Mutating a minibinder against a thioredoxin-like protein

The target, a thioredoxin-like fold domain-containing protein from metagenomes: MSGHKFKLDDLKGKYVLISFWASYDALSRMHNAQLNEVLNHTSRKVEMISVSFDEFSSVCKETIRKDRLNARVCAVETKGEDSGLFKKYRLNRGFANYLLDDNGIIIAKNISAENLLFILN

The starting binder, 69 residues long: QSFMEALFEFLFSRFKKAKKKAKDNEETSIDADLFLDILLLMMRNYLADSVDEEEEEEFEKFMKRIKKK

Backbone model:
Amino acid sequence: MSGHKFKLDDLKGKYVLISFWASYDALSRMHNAQLNEVLNHTSRKVEMISVSFDEFSSVCKETIRKDRLNARVCAVETKGEDSGLFKKYRLNRGFANYLLDDNGIIIAKNISAENLLFILN
Amino acid sequence: QSFMEALFEFLFSRFKKAKKKAKDNEETSIDADLFLDILLLMMRNYLADSVDEEEEEEFEKFMKRIKKK
Repeated sequence: MSGHKFKLDDLKGKYVLISFWASYDALSRMHNAQLNEVLNHTSRKVEMISVSFDEFSSVCKETIRKDRLNARVCAVETKGEDSGLFKKYRLNRGFANYLLDDNGIIIAKNISAENLLFILN
Repeated sequence: QSFMEALFEFLFSRFKKAKKKAKDNEETSIDADLFLDILLLMMRNYLADSVDEEEEEEFEKFMKRIKKK
């Protein structure tokens, strides 16, 4: 995976999907799997940034492996539900995702795999 | 340039653009905050995984470069 030369232009024309989740949350893991299935068929159009709220990055990495996610980036907030990030995005109400267009504009919140597929067509 | 560096540059560029729009409208935009929040978390994760002082210095130089753009 590493070793490929990448440029800023490689992100032109691509959506960015930021997904908040945690290994202990079955719903967000199911959403990630459904989104991942869409991305496996359209991965050149969307880059997924995975943001986990697990206490340990090893838990995040193992869960990504078990769920077979192809997220290119995994970031972990190890303070979990006590973190400012968790509170700021009100994830106590449920984990969320954000879809950004290639201009960086948020065009959807909590997009389903079905609607993601529709937008990419 | 690595994929991570390209992604960091993209996120920072979008943060600056979104912040300018919010300032022009005299509003605080959560869209701008999202880019910065994710960028800072990714930076923290990247640095925490590094034991190589050279990698840290190169990353800091990279961040200084994209801030000037």

The site is a hydrophobic patch around target strand residues Val16, Ile18, Phe20, Ile49 and Leu100, bordered by loops and short helices. Binder helix 1 lies near target Phe6, Leu8 and Leu11, while helix 2 crosses the patch toward target Tyr89 and Glu77. All structures and binding outcomes here are predicted, not measured.

Each round makes two mutations in the parent, the best binder so far, so neither can be judged alone.

Round 1. Would A6E with D37M hurt the binder's grip on the target? Result: Yes, predicted binding weakens, and the parent stays. The variant cannot be placed on the target with confidence. In the parent, Ala6 in helix 1 touches target Lys7, while Asp37 in helix 2 forms a salt bridge with target Lys88 and a hydrogen bond with Tyr89. Methionine cannot replace those polar links, a possible cause.

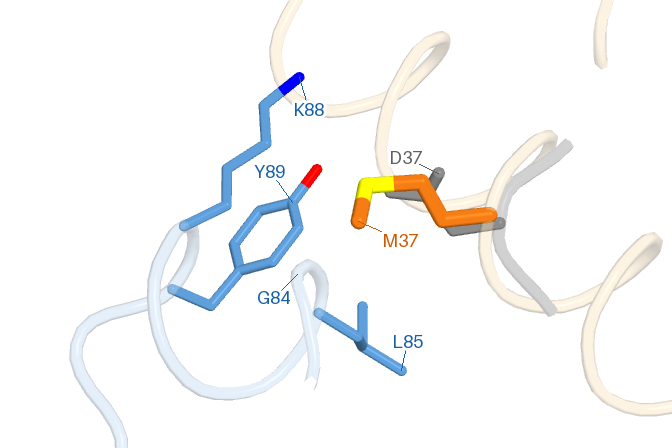
D37M near target Leu85, Lys88 and Tyr89, with the old side chain gray, the new one orange and target residues blue. These views use one predicted model apiece and draw its polar contacts as dashes; the text goes by what most predictions agree on, which may be fewer bonds.

Round 2. Do F10V and I30E improve affinity? Result: Yes, predicted affinity improves, and this becomes the parent. Val10 in helix 1 keeps phenylalanine's contacts with target Leu8 and Leu11 but loses Val16. Binder Arg14 gains hydrogen bonds to the backbone of target Leu11 and Lys14, perhaps because the smaller neighbor leaves room. In helix 2, Ile30 packs against target Tyr89, whereas Glu30 only grazes the oppositely charged Lys109.

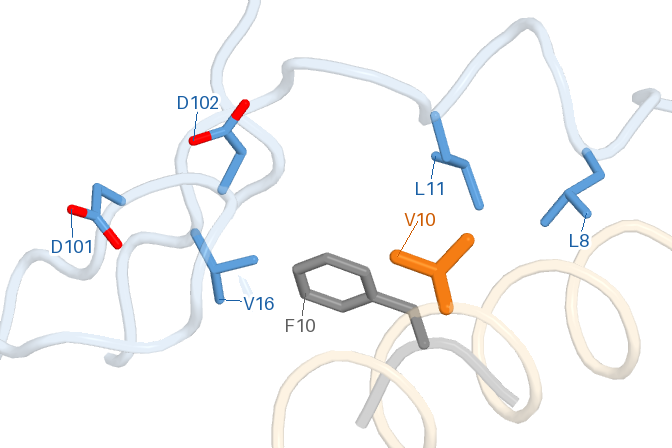
F10V near target Leu8, Leu11 and Val16.

Round 3. What do E27K and F35W do to the strength of the complex? Result: They are predicted to strengthen it, and both carry forward. Binder position 27, in helix 2, has no lasting contact before or after. Trp35 keeps phenylalanine's packing against target Leu100 and Gly104, reaches Val16 and hydrogen-bonds to the Gly104 backbone. Its larger ring and NH donor plausibly suit this border between hydrophobic strand and loop.

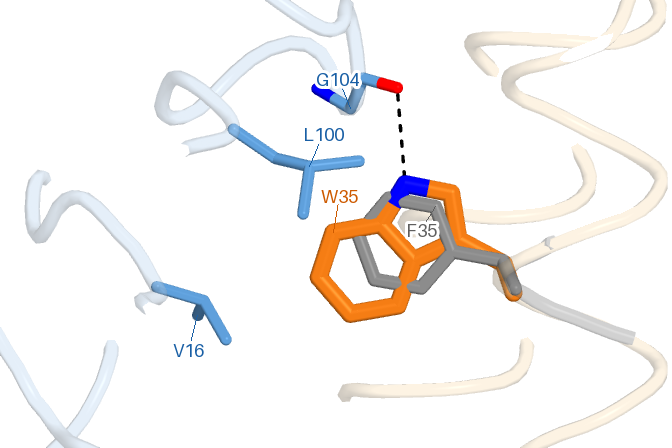
F35W near target Val16, Leu100 and Gly104.

Round 4. Is W35F with N45S expected to enhance or reduce affinity? Result: It is expected to reduce it, so the parent stays. Returning to Phe35 gives up target Val16 and the Gly104 hydrogen bond. Ser45, in helix 2, preserves asparagine's contact with target Ala75 and its bond to the Val76 backbone, which makes position 35 the likelier cause.

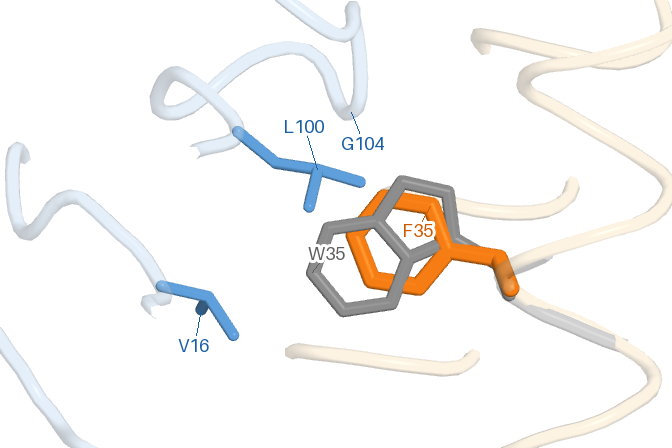
W35F near target Val16, Leu100 and Gly104.

Round 5. F3I with R14E: keep or toss? Result: Toss; predicted binding worsens. In helix 1, Ile3 meets target Phe6 just as Phe3 does. The parent's Arg14 hydrogen-bonds to the backbone of target Leu11, Lys14 and Asp101, but Glu14 merely brushes Asn103 and Gly104. Glutamate cannot donate to backbone carbonyls, which probably matters here.

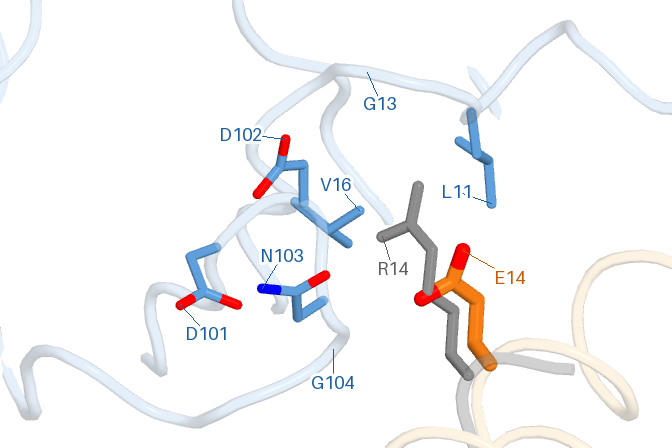
R14E near target Leu11, Asp101, Asn103 and Gly104.

Round 6. Do R14A and E30S reduce affinity? Result: Yes, predicted affinity falls sharply, and the parent stays. Ala14 loses arginine's backbone bonds and hardly reaches the target loop. The parent's Glu30 now packs against target Ile106 and forms a salt bridge with Lys109, while Ser30 holds no contact. Removing two polar anchors together may explain the large drop.

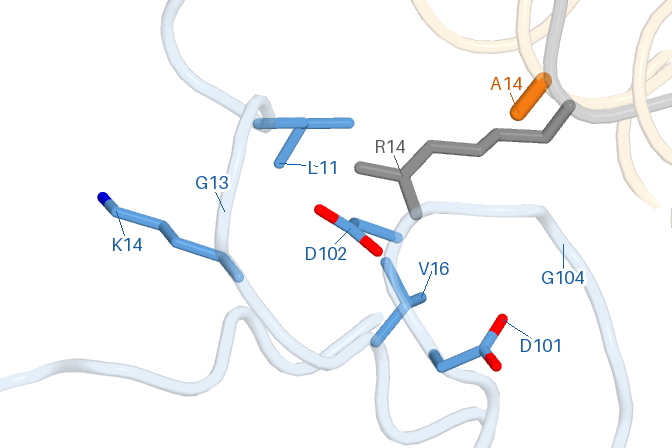
R14A near target Leu11, Lys14 and Asp101.

Round 7. Would R14Y with K17N hurt the binder's grip? Result: No, predicted binding holds about steady, and the parent is retained. Tyr14 lacks arginine's hydrogen bonds but packs against target Leu8, Leu11, Asn103 and Gly104. One turn along helix 1, Asn17 replaces lysine's packing against target Asn103 with a bond to its backbone. Either gain may compensate for losing arginine.

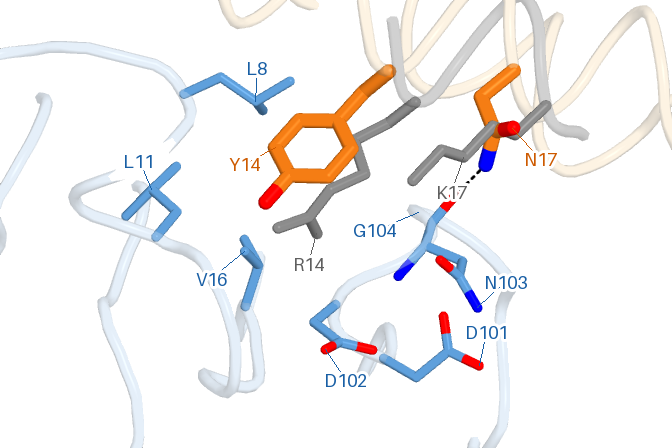
R14Y and K17N near target Leu8, Leu11, Asn103 and Gly104.

Round 8. Do N45P and D49I improve affinity? Result: No, predicted affinity drops, and neither is kept. Pro45 loses asparagine's hold on target Ala75 and the Val76 backbone. Proline has no hydrogen-bond donor and may also distort helix 2. Binder position 49 remains peripheral, skimming target Lys61 as aspartate and Cys74 as isoleucine.

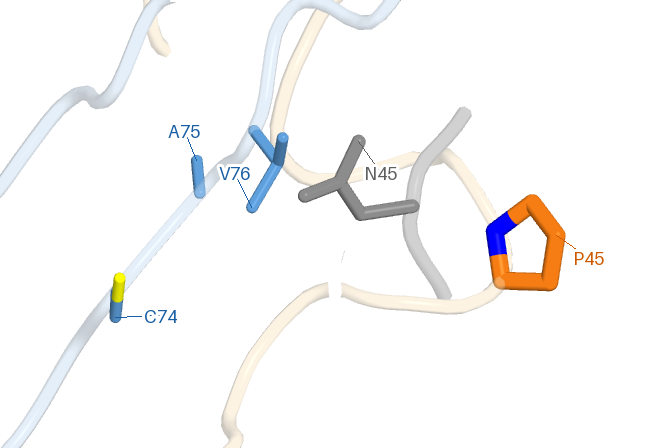
N45P near target Cys74, Ala75 and Val76.

Round 9. What do F3W and L34Y do to the strength of the complex? Result: They are predicted to weaken it greatly, and the parent stays. No reliable binding arrangement emerges. In the parent, Phe3 touches target Phe6, while Leu34 in helix 2 nestles among target Ile18, Tyr89, Tyr98, Leu100 and Ile106. Tyrosine may overfill that pocket, though the larger Trp3 could also interfere.

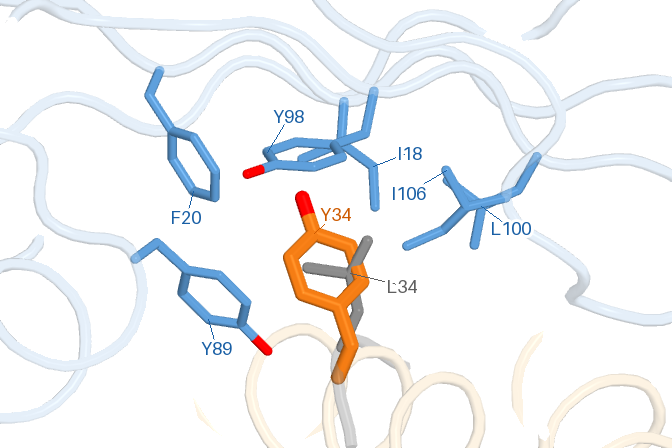
L34Y near target Ile18, Tyr89, Tyr98, Leu100 and Ile106.

Round 10. Is A6N with R14I expected to enhance or reduce affinity? Result: It is expected to reduce it, so both are dropped. Asn6 packs against target Phe6, where alanine only skims Leu8. Ile14 loses arginine's bonds and only lightly touches the residues that Tyr14 packs against. Position 14 seems to need reach, and hydrophobicity alone appears insufficient.

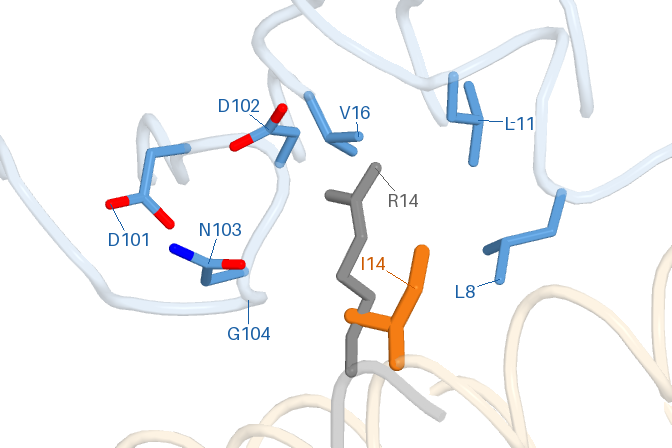
R14I near target Leu8, Leu11, Asn103 and Gly104.

Round 11. A18S with D49W: keep or toss? Result: Toss; predicted binding is much worse. The model finds no trustworthy placement for this variant. The parent's Ala18, in helix 1, only grazes target Asn103, Gly104 and Ile105, and its Asp49 only grazes target Lys61. Such faint contacts do not explain the loss.

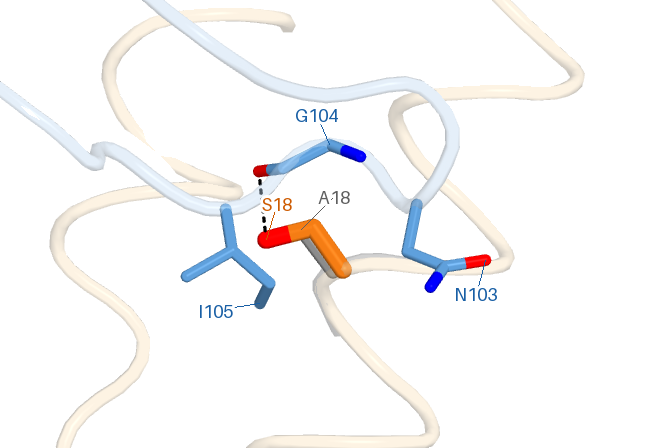
A18S near target Asn103, Gly104 and Ile105.

Round 12. Do F3L and W35M reduce affinity? Result: Yes, predicted affinity falls, and the parent stays. Leu3 preserves the contact with target Phe6. Met35 retains only target Leu100, losing Val16, Gly104 and the backbone bond. As in round 4, a smaller side chain without a donor seems a poor substitute for tryptophan.

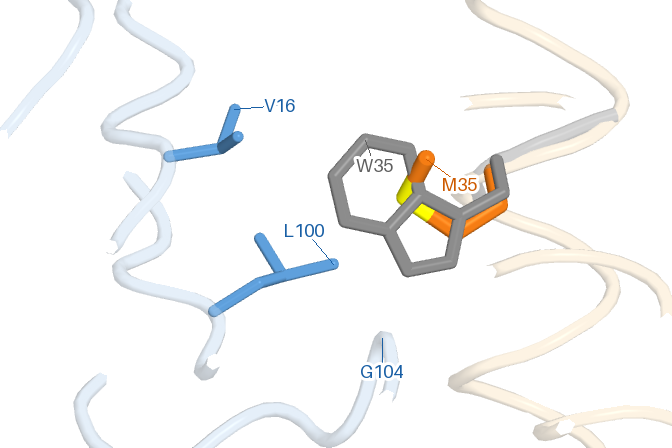
W35M near target Val16, Leu100 and Gly104.

Round 13. Would L11Y with D31S hurt the binder's grip? Result: No, predicted binding improves, giving a new parent. In helix 1, the binder's Leu11 hardly reaches target Ile49, whereas Tyr11 packs against it and hydrogen-bonds to target Glu47. In helix 2, Ser31 keeps aspartate's contacts with target Ile105 and Ile106, including the bond to the Ile106 backbone. Tyrosine's reach may help, as may removing a charge beside two isoleucines.

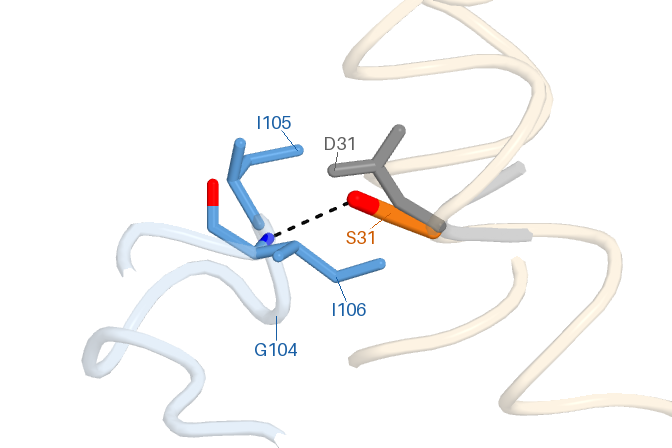
D31S near target Gly104, Ile105 and Ile106.

Round 14. Do S31W and I38F improve affinity? Result: No, predicted affinity drops steeply, and the parent stays. The variant has no dependable modelled position on the target. The parent's Ser31 sits close against the target backbone at Ile106, and its Ile38, in helix 2, meets target Ile18, Phe20 and Ile49. Either aromatic replacement could crowd the interface.

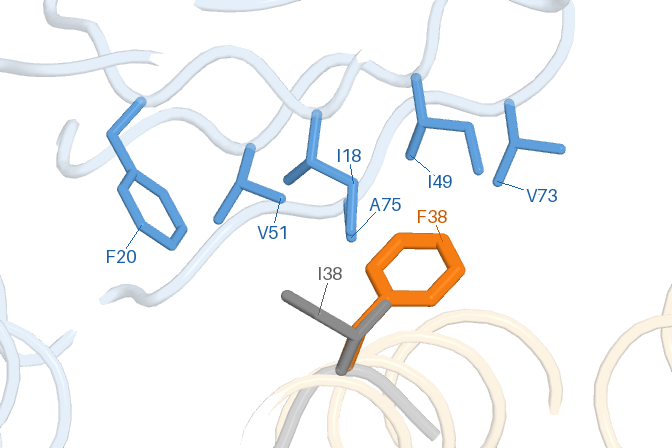
I38F near target Ile18, Phe20 and Ile49.

Round 15. What do A6E and T28A do to the strength of the complex? Result: They are predicted to strengthen it, and both enter the parent. Like alanine, Glu6 only brushes target Phe6 and Leu8. Ala28, in helix 2, loosens threonine's contact with target Ile105, while binder Tyr11 gains target Val73. These shifts do not clearly explain the improvement. Glu6 being tolerated here points toward D37M as the trouble in round 1, although the parent differs.

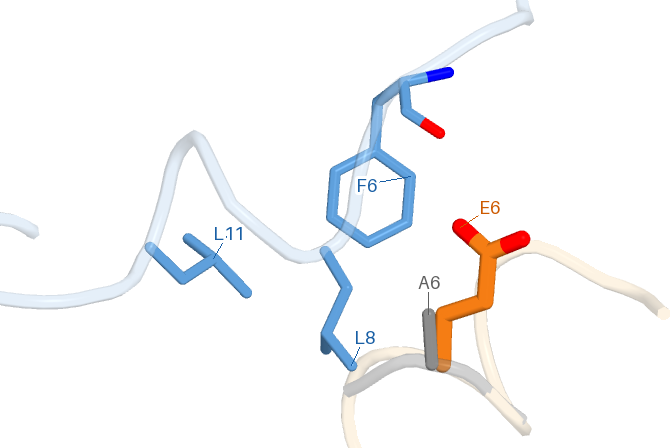
A6E near target Phe6, Leu8 and Leu11.

Round 16. Is L7F with K17W expected to enhance or reduce affinity? Result: It is expected to reduce it greatly, so neither is kept. In helix 1, Leu7 packs against target Phe6, Leu11 and Arg72, but Phe7 keeps only Phe6. Trp17 adds target Ile105 to lysine's Asn103 contact. Meanwhile binder Arg14 loses its bond to target Lys14, and binder Ile38 trades target Ile49 for Phe20. The added bulk may shift how the helices sit.

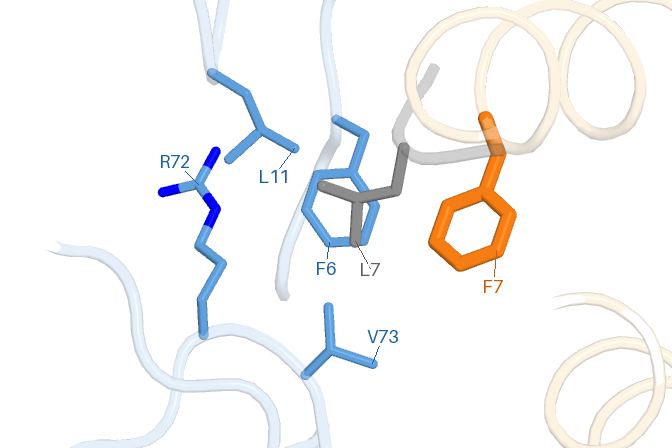
L7F near target Phe6, Leu11 and Arg72.

Round 17. E26P with L47I: keep or toss? Result: Either, since predicted binding is about the same; the parent stays. Both positions lie in binder helix 2 and make no lasting target contact before or after, which fits the outcome.

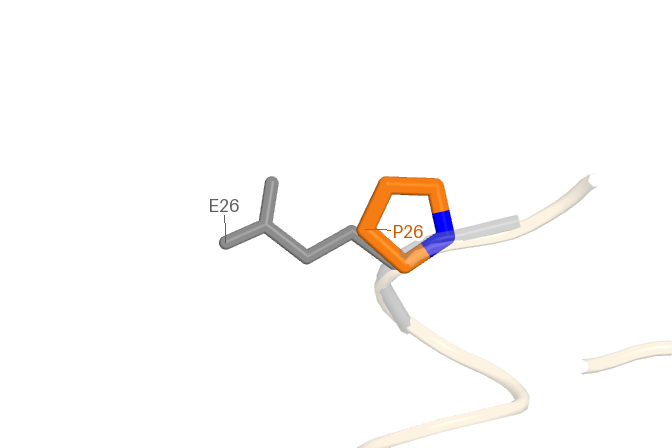
E26P, with no target residue close enough to be drawn.

The best design comes from round 15 and carries A6E, F10V, L11Y, E27K, T28A, I30E, D31S and F35W. It is predicted to bind far better than the starting binder, with a confidently modelled interface.

Its sequence: QSFMEELFEVYFSRFKKAKKKAKDNEKASESADLWLDILLLMMRNYLADSVDEEEEEEFEKFMKRIKKK

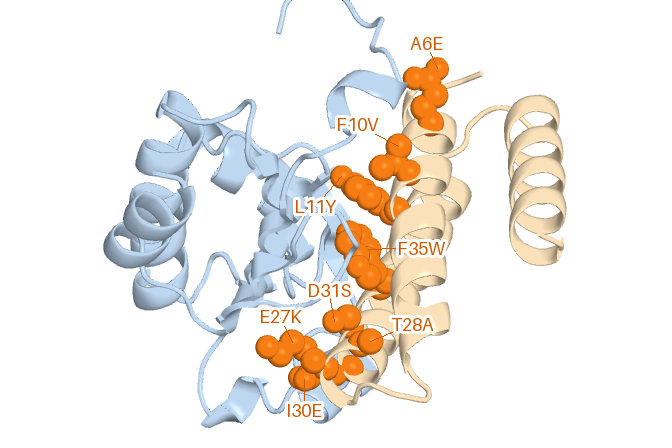
The final complex, with the target pale blue, the binder pale orange and side chains that differ from the start as orange spheres.

What does this target want? The predictions favor a closely fitted hydrophobic center: binder Leu34 and Ile38 over target Ile18 and its neighbors, and Trp35 covering target Val16 and Leu100 while bonding to Gly104. On helix 1, they favor Leu7 and a compact Val10 against target Leu11, with Tyr11 reaching target Ile49 and Val73.

Around that center, they favor polar side chains that meet the target's backbone: binder Arg14 at target Leu11, Lys14 and Asp102, Ser31 at Ile106, and Asn45 at Val76. Tyr14 paired with Asn17 is a comparable alternative. Binder Glu30, Asp37 and Arg44 supply opposite charges to target Lys109, Lys88 and Glu77 respectively, though Arg44 is never varied.

With the caution that every mutation is tested in a pair, the predictions argue against aromatic bulk at binder positions 7, 31, 34 and 38, smaller residues at 35, short or acidic residues at 14, proline at 45, and removing the charges at 30 and 37.